# An antibody Fv against a VapC family toxin

The target was a VapC family toxin from a type II toxin-antitoxin system of Rhodoluna. The site combined a helical face with a neighbouring stretch of loops and short helices, presenting hydrophobic, polar and charged side chains.

Target sequence: MARLVIDTSVLISIARQQIDIEKVVSPSDDLLLPTVVIAEFLTGIELMKSAKSKIRQIQFLTHFKALAEVLEFTESEARAFAVLEASAVRAGTPMSEFDLVIAAHATVESALLLTSDKKSRFAELPGVIARVV

Starting Fv: VH: DVQLQESGPSLVKPSQTLSLTCSVTGDFRTLFLLSWIRKFPGNRLEYMGYVFSFKLTVYNPSLKSRISITRDTSKNQYYLDLNSVTTEDTATYYCANTFEGYWGQGTLVTVSA VL: DIVLTQSPATLSVTPGNSVSLSCRASQSVGEFLHWYQQKSHESPRLLIKYAKFLESGIPSRFSGSGSGTDFTLSINSVETEDFGMYFCQQSDSLLYTFGGGTKLEIK

In silico complex, binder last:
């Protein structure tokens, strides 16, 4: 019964079958998908050279979006983003803006942030609880 | 390779529940979608429904009040329950992964008194 | 629901001739249209995925074209083993549907 925000690395890993979603997410959990993650995933599709592969990944994304609650960036997230970015700037450890958007969603939703990037710095942000999967 | 096998009764009486099992063997790591599809005596195919991953189940609206598709991941089995059958439910029933093109052999189920 | 209308319902052909089978969708399905063959007493066999991509092991005399609402399956120089039912199936919407089928039979 947790709320789980996923980053782009997790979505890619599931699409490539590098992680099993059933071992990461229970049926009772709420899976939350920021639109910025969708944007990054679609960018990856646009860069593929194989038309068959692009179409297969679009199909995957369609089904995955049906599993999840898609999160849009609103003023609530903008306020959270400003706090998180300012914290990173003061610490001298700037993060990418897309990662800060994902982290903002996690704070607004009071959600656990899932990443498959072992080098991620999400947990250094105030109020962000992250798990590497 | 992935193999799909349907099992269950070949004869069901009207008003009863038709229950079928799909057993999945072989390399399962790419199997995201399991579907139930039936072929009527007139060679018409009907997509009954499917489960994608562990949480998304989609049913044909014409069957929505009568159909249930479930699974048991520990046994690698998927189940079809169709309630309140009539003779119009007589068909060959298939389980399939239509993403990858894997189909079971099909099982003929006859509904008659 | 996305309705797929296949035409003709029956197509009689002499082996060696070429044929085209039509599938029309009630709304755009993009490229998410697939073609199946089903011979008597067999399971459906996937021929073409995503409108135009021939599946492994399918003879090159089969080809597919189209996008959106109008799709065609072509068989160049029909062989006796090609007779049977042909179905289109869409996967654009979450509710998948089949067309009514075209029976390909010997003339």
């Amino acid at each position: 019964m947790a709320r789980l925000v996923i980053d782009t690395s997790v979505l890619i890993s599931i699409a490539r079958q590098q992680i099993d979603i059933e071992k990461v997410v229970s049926p009772s959990d709420d899976l939350l998908l920021p639109t910025v993650v969708i944007a990054e995933f679609l960018t990856g599709i646009e860069l593929m050279k194989s038309a068959k592969s692009k179409i297969r990944q679009i199909q995957f994304l369609t089904h995955f979006k049906a599993l999840a609650e898609v999160l849009e960036f609103t003023e609530s997230e903008a306020r959270a983003f400003a706090v998180l970015e300012a914290s990173a700037v003061r610490a001298g450890t700037p993060m990418s803006e897309f990662d800060l958007v994902i982290a903002a969603h996690a704070t607004v939703e009071s959600a656990l942030l899932l990443t498959s990037d072992k080098k991620s710095r999400f947990a250094e942000l105030p109020g962000v609880i992250a798990r590497v999967v | 390779d992935v193999q799909l096998q349907e099992s269950g009764p070949s004869l069901v009486k009207p008003s009863q529940t038709l229950s079928l099992t799909c057993s999945v063997t072989g390399d399962f790591r790419t199997l995201f979608l399991l579907s139930w599809i039936r072929k009527f005596p007139g060679n018409r195919l009907e997509y009954m429904g499917y489960v994608f991953s562990f949480k998304l189940t989609v049913y044909n609206p014409s069957l929505k009040s009568r159909i249930s598709i479930t699974r048991d991941t520990s046994k690698n089995q998927y189940y079809l329950d169709l309630n309140s059958v009539t003779t119009e439910d007589t068909a060959t029933y298939y389980c399939a992964n239509t993403f990858e093109g894997y189909w079971g052999q099909g099982t003929l189920v006859t509904v008659s008194a | 629901d996305i309705v797929l209308t296949q035409s003709p319902a029956t197509l009689s052909v002499t082996p060696g001739n070429s044929v085209s089978l039509s599938c029309r969708a009630s709304q755009s399905v993009g490229e998410f249209l697939h073609w199946y063959q089903q011979k008597s007493h067999e399971s459906p066999r996937l021929l073409i995925k995503y409108a135009k991509f021939l599946e492994s092991g399918i003879p090159s005399r089969f080809s597919g074209s189209g996008s959106g609402t109008d799709f065609t399956l072509s068989i160049n120089s029909v062989e006796t083993e090609d007779f049977g039912m042909y179905f289109c199936q869409q996967s654009d919407s979450l509710l998948y549907t089949f067309g009514g089928g075209t029976k390909l039979e010997i003339k």

Numbering runs sequentially along each chain, without an antibody scheme. Binder residues are labelled VH or VL, and unlabelled residues belong to the target. Each trial mutated the best design so far, called the template. All structures and outcomes were computed, not measured.

## CDR-H2 and the VL loops

Trial 1 combined VH K55G and VL E31L, and was predicted to reduce affinity sharply. VH Lys55 had hydrogen-bonded to the Asp29 backbone and rested against Leu67, while VL Glu31 had lain against Ile55. Glycine cannot supply that reach, but the variant could not be placed reliably on the target, so neither mutation could be singled out.

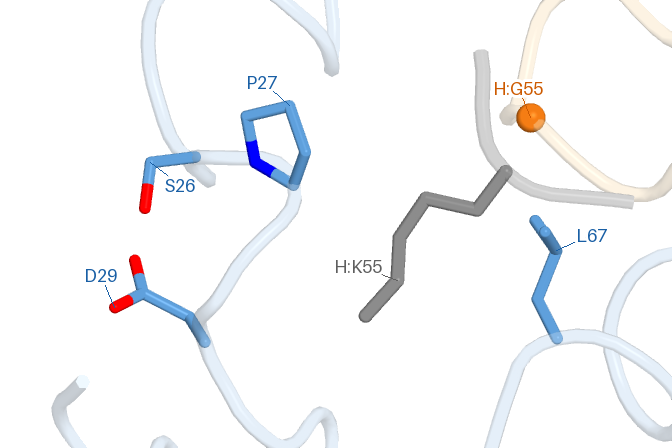
VH K55G, laid onto the earlier pose, is shown near Pro27, Asp29 and Leu67, with the old side chain gray, the new orange and target residues blue. Here and below, any dashes link polar atoms that lie close in one sampled model; a bond that most other predictions lack is treated as absent in the text.

With VL F32W and VL S91G in trial 2, predicted binding was far weaker than the template's. VL Phe32 had covered Ile55, Ile58 and Gln59, and VL Ser91 had hydrogen-bonded to Gln59. Enlarging the ring while deleting the hydroxyl may have disturbed this shared patch, although the modelled pose was too uncertain to tell.

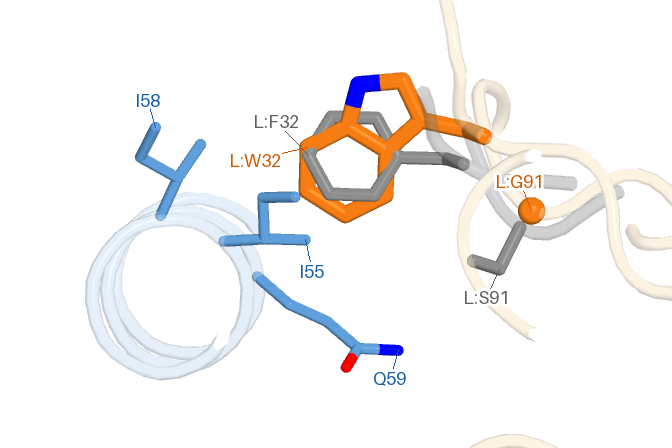
VL F32W and VL S91G are shown with Ile55, Ile58 and Gln59.

In trial 3, VL E55S and VL S91Y weakened predicted binding. The first removed a salt bridge to Lys52, and the second exchanged the Gln59 hydrogen bond for nonpolar contact. VL Glu31 also left Ile55, and VL Tyr50 left Arg56. A new backbone hydrogen bond between VH Arg29 and Gln17 apparently did not compensate.

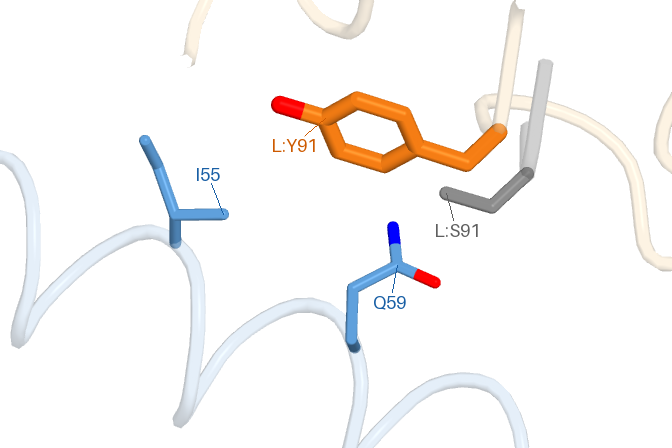
VL S91Y is shown with Ile55 and Gln59.

## The CDR3 loops around Arg56 and His63

The modelled grip tightened in trial 4, with VH E100D and VL S93G. Aspartate kept the glutamate's salt bridge to Arg56, and VL Gly93 grazed Thr62 and His63, where serine had made no lasting contact. A shorter acid or a more flexible loop may have helped, but the contacts changed too little to explain the gain. Both mutations entered the template.

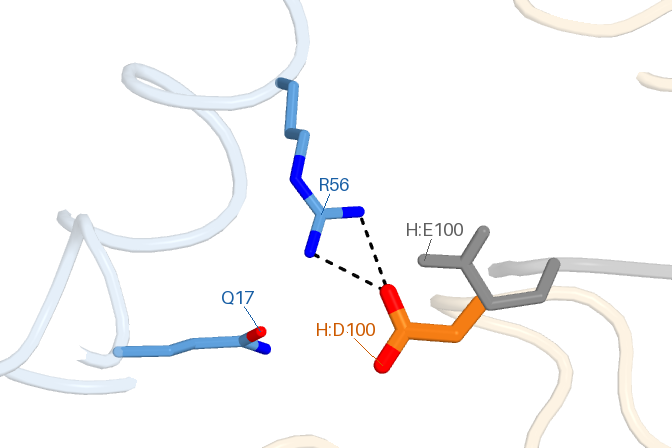
VH E100D is shown with Gln17 and Arg56.

Trial 5 paired VH Y50S with VL Y96F, and was predicted to be affinity-reducing. Both tyrosines had lain against His63 and hydrogen-bonded to it, with VL Tyr96 also bonding to Gln59. The serine fell out of contact, and the phenylalanine kept only ring contact. VH Phe32 reached His63 amid other shifts, but a buried histidine probably needs polar partners too.

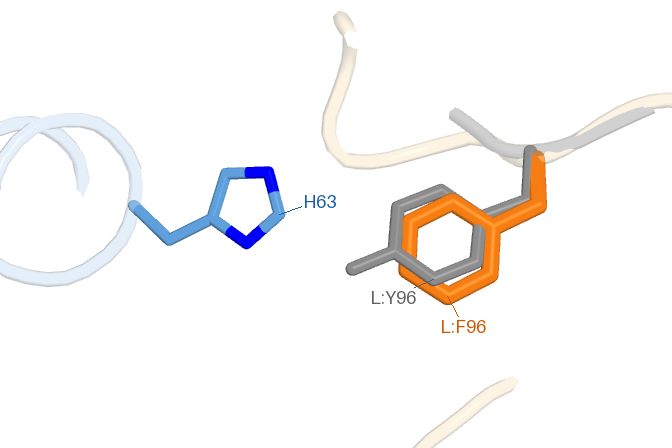
VL Y96F is shown beside His63, with the old binder laid onto the new pose.

With VH F99V alone in trial 6, computed binding was weaker than the template's. Phenylalanine had pressed against Arg56 and Gln59 while its backbone hydrogen-bonded to Arg56. Valine merely brushed Arg56, and contacts from VH Phe32 to Ala15 and VH Leu56 to Leu67 disappeared. The smaller side chain probably left this space underfilled.

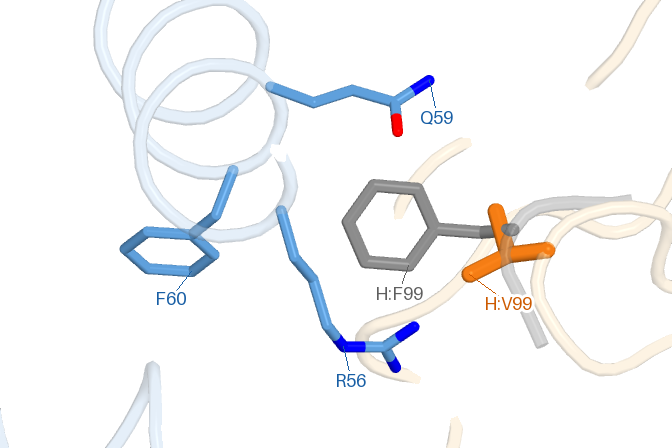
VH F99V is shown with Arg56, Gln59 and Phe60.

In trial 7, VH F99W strengthened predicted binding. Tryptophan kept the backbone bond to Arg56 and the Gln59 contact, trading packing against Arg56 for Phe60 and His63. VH Thr73 also met Glu22, while VL Tyr96 lost its bond to Gln59. Together with the valine result, this suggested a position that rewards a broad aromatic surface. The mutation joined the template.

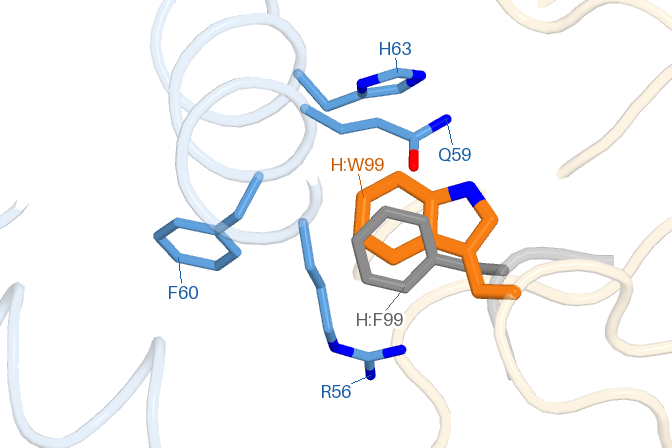
VH F99W is shown with Arg56, Gln59, Phe60 and His63.

## VL along the helical face

The predicted grip loosened with VL F32G in trial 8. The ring had covered Ile55 and Gln59, and glycine made no persistent contact. VH Trp99 gained contact with Arg56 and VL Tyr96 regained its Gln59 bond, but these apparently could not replace the lost nonpolar cover.

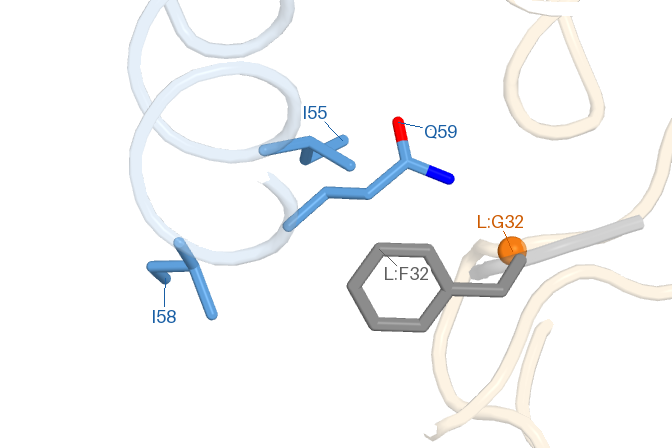
VL F32G is shown with Ile55, Ile58 and Gln59.

Trial 9, VL Y50N with VL F53Y, was computed to lower affinity. VL Tyr50 had spanned Lys52, Ile55 and Arg56 and hydrogen-bonded to Gln59, whereas asparagine retained only Ile55. VL Phe53 had sat against Ala51 and Lys52, but tyrosine only skimmed the helix. Several VH contacts also slipped. Lysine and arginine have nonpolar stems that suit flat rings, so reduced cover there was a plausible cause.

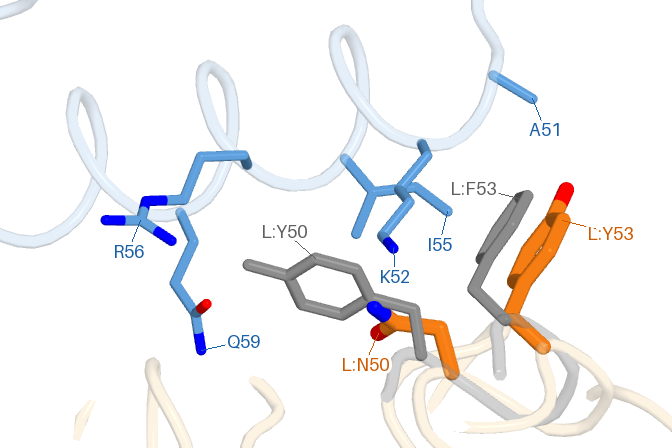
VL Y50N and VL F53Y are shown with Ala51, Lys52, Ile55, Arg56 and Gln59.

With VL L94T in trial 10, predicted binding fell below the template's. Leucine had reached both His63 and Ala66, while the shorter, more polar threonine kept only His63. Hydrophobic reach toward Ala66 therefore seemed useful.

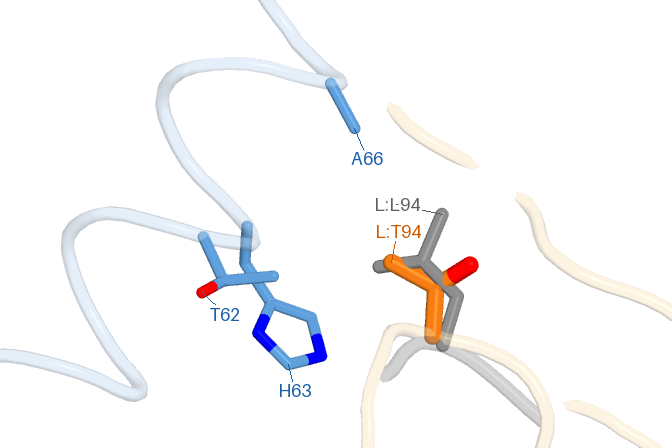
VL L94T is shown with Thr62, His63 and Ala66.

## CDR-H1 and the surrounding loops

In trial 11, VH F32L left predicted binding about as it was. Leucine kept the phenylalanine's contacts with Gln17 and Phe60 but gave up Ile14 and Ala15. VL Tyr96 recovered its Gln59 bond, while VH Lys55 left Leu67. A smaller hydrophobic residue seemed adequate here, and the template kept phenylalanine.

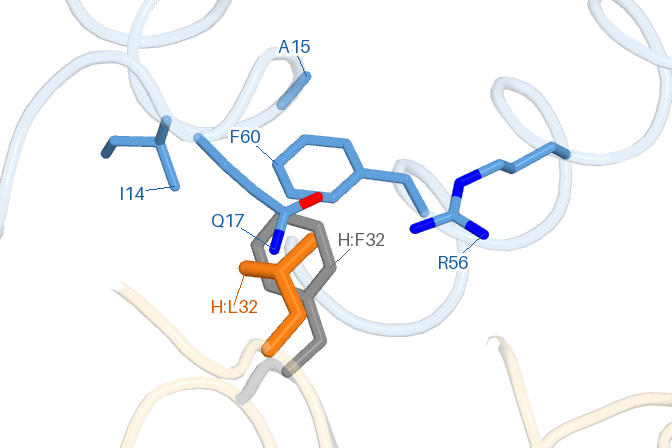
VH F32L is shown with Ile14, Ala15, Gln17, Arg56 and Phe60.

The modelled grip neither tightened nor loosened appreciably with VH F28S and VL K52S in trial 12. Neither original residue had engaged the target consistently. Afterwards VH Ser28 grazed Asp20, VL Ser52 stayed clear, and VH Thr73 gained a hydrogen bond to Glu22. Both positions appeared peripheral, and neither mutation was kept.

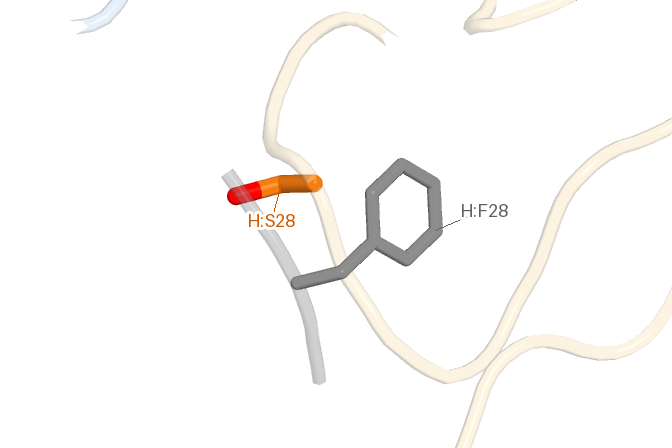
VH F28S is shown with the old binder laid onto the new pose and no target residue close enough to draw.

Trial 13 combined VH R29V and VH S53L, and was predicted to be affinity-enhancing. Valine gave up the arginine's faint contacts with Gln17 and Asp20. Where serine had only brushed Ile21 and Leu67, leucine nestled against both and against Phe64. VH Arg71 also gained packing against Glu22. Filling the hydrophobic patch was the likeliest explanation, though leucine was never tested alone. Both mutations entered the template.

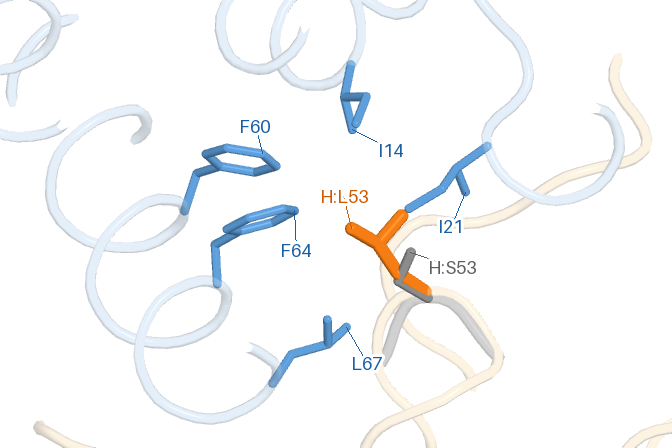
VH S53L is shown with Ile14, Ile21, Phe60, Phe64 and Leu67.

With VH T30I in trial 14, computed binding was about the same as the template's. Threonine had hydrogen-bonded to Asp20 and Glu22. Isoleucine instead leaned on Gln17 and Asp20 and formed a backbone hydrogen bond to Gln17. The exchange seemed roughly even, and threonine stayed.

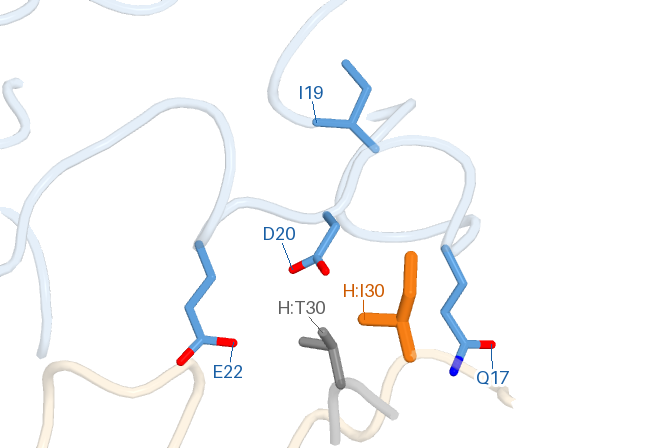
VH T30I is shown with Gln17, Ile19, Asp20 and Glu22.

## VL rings at Lys52 and His63

In trial 15, VL F53Q and VL Y96S weakened predicted binding. Glutamine kept Lys52 but lost Ala51, and serine gave up both ring contact and the hydrogen bond with His63. VL Tyr50 withdrew from Lys52 and Arg56, and VH Trp99 exchanged its Arg56 backbone bond for packing. VL Lys49 also lay close to Arg56, a potentially repulsive pairing. Losing either ring could have contributed.

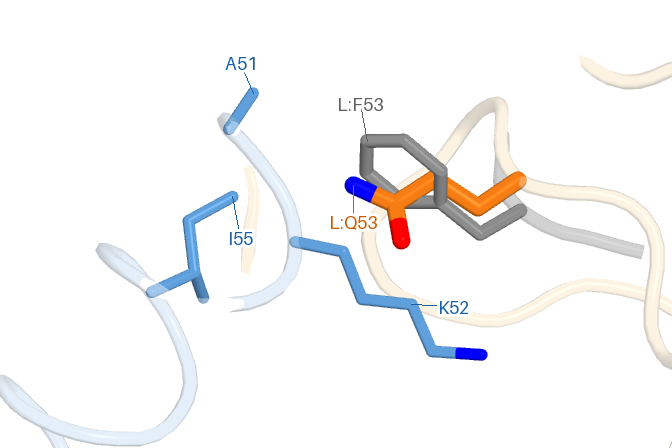
VL F53Q is shown with Ala51, Lys52 and Ile55.

## The interface as a whole

The best design came from trial 13 and carried VH R29V, S53L, F99W and E100D, plus VL S93G. Its interface was modelled confidently, and its predicted binding was far better than the starting Fv's.

Final Fv: VH: DVQLQESGPSLVKPSQTLSLTCSVTGDFVTLFLLSWIRKFPGNRLEYMGYVFLFKLTVYNPSLKSRISITRDTSKNQYYLDLNSVTTEDTATYYCANTWDGYWGQGTLVTVSA VL: DIVLTQSPATLSVTPGNSVSLSCRASQSVGEFLHWYQQKSHESPRLLIKYAKFLESGIPSRFSGSGSGTDFTLSINSVETEDFGMYFCQQSDGLLYTFGGGTKLEIK

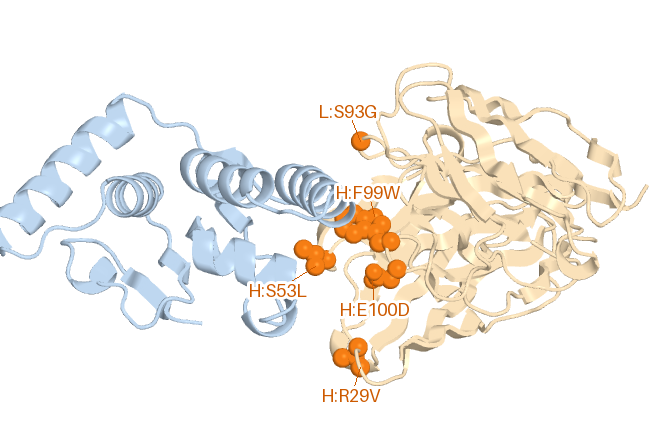
The final complex is shown with the target pale blue, the binder pale orange and side chains that differ from the start as orange spheres.

The predictions favored broad nonpolar cover of the helical face. Single mutations gave the clearest evidence, supporting tryptophan at VH 99 against Gln59, Phe60 and His63, phenylalanine at VL 32 over Ile55, and leucine at VL 94 reaching Ala66. The smaller residues tried at these positions all lowered predicted binding.

Paired mutations, less decisively, favored leucine at VH 53 against Ile21, Phe64 and Leu67, tyrosines at VH 50 and VL 96 bonding to His63, and VL Tyr50 and VL Phe53 around Lys52. They also supported keeping VL Ser91 for Gln59, VH Lys55 for the Asp29 backbone, and VL Glu55 and VH Asp100 opposite Lys52 and Arg56. VH Phe52, Phe54 and Leu56 supplied further hydrophobic contact, and VH Arg71 paired with Glu22, though none was mutated.

VH 28, 30 and 32 and VL 52 tolerated the substitutions tried. Overall, the predictions favored filling hydrophobic space, and argued against stripping rings from the helical face or removing the polar partners of Lys52, Gln59 and His63.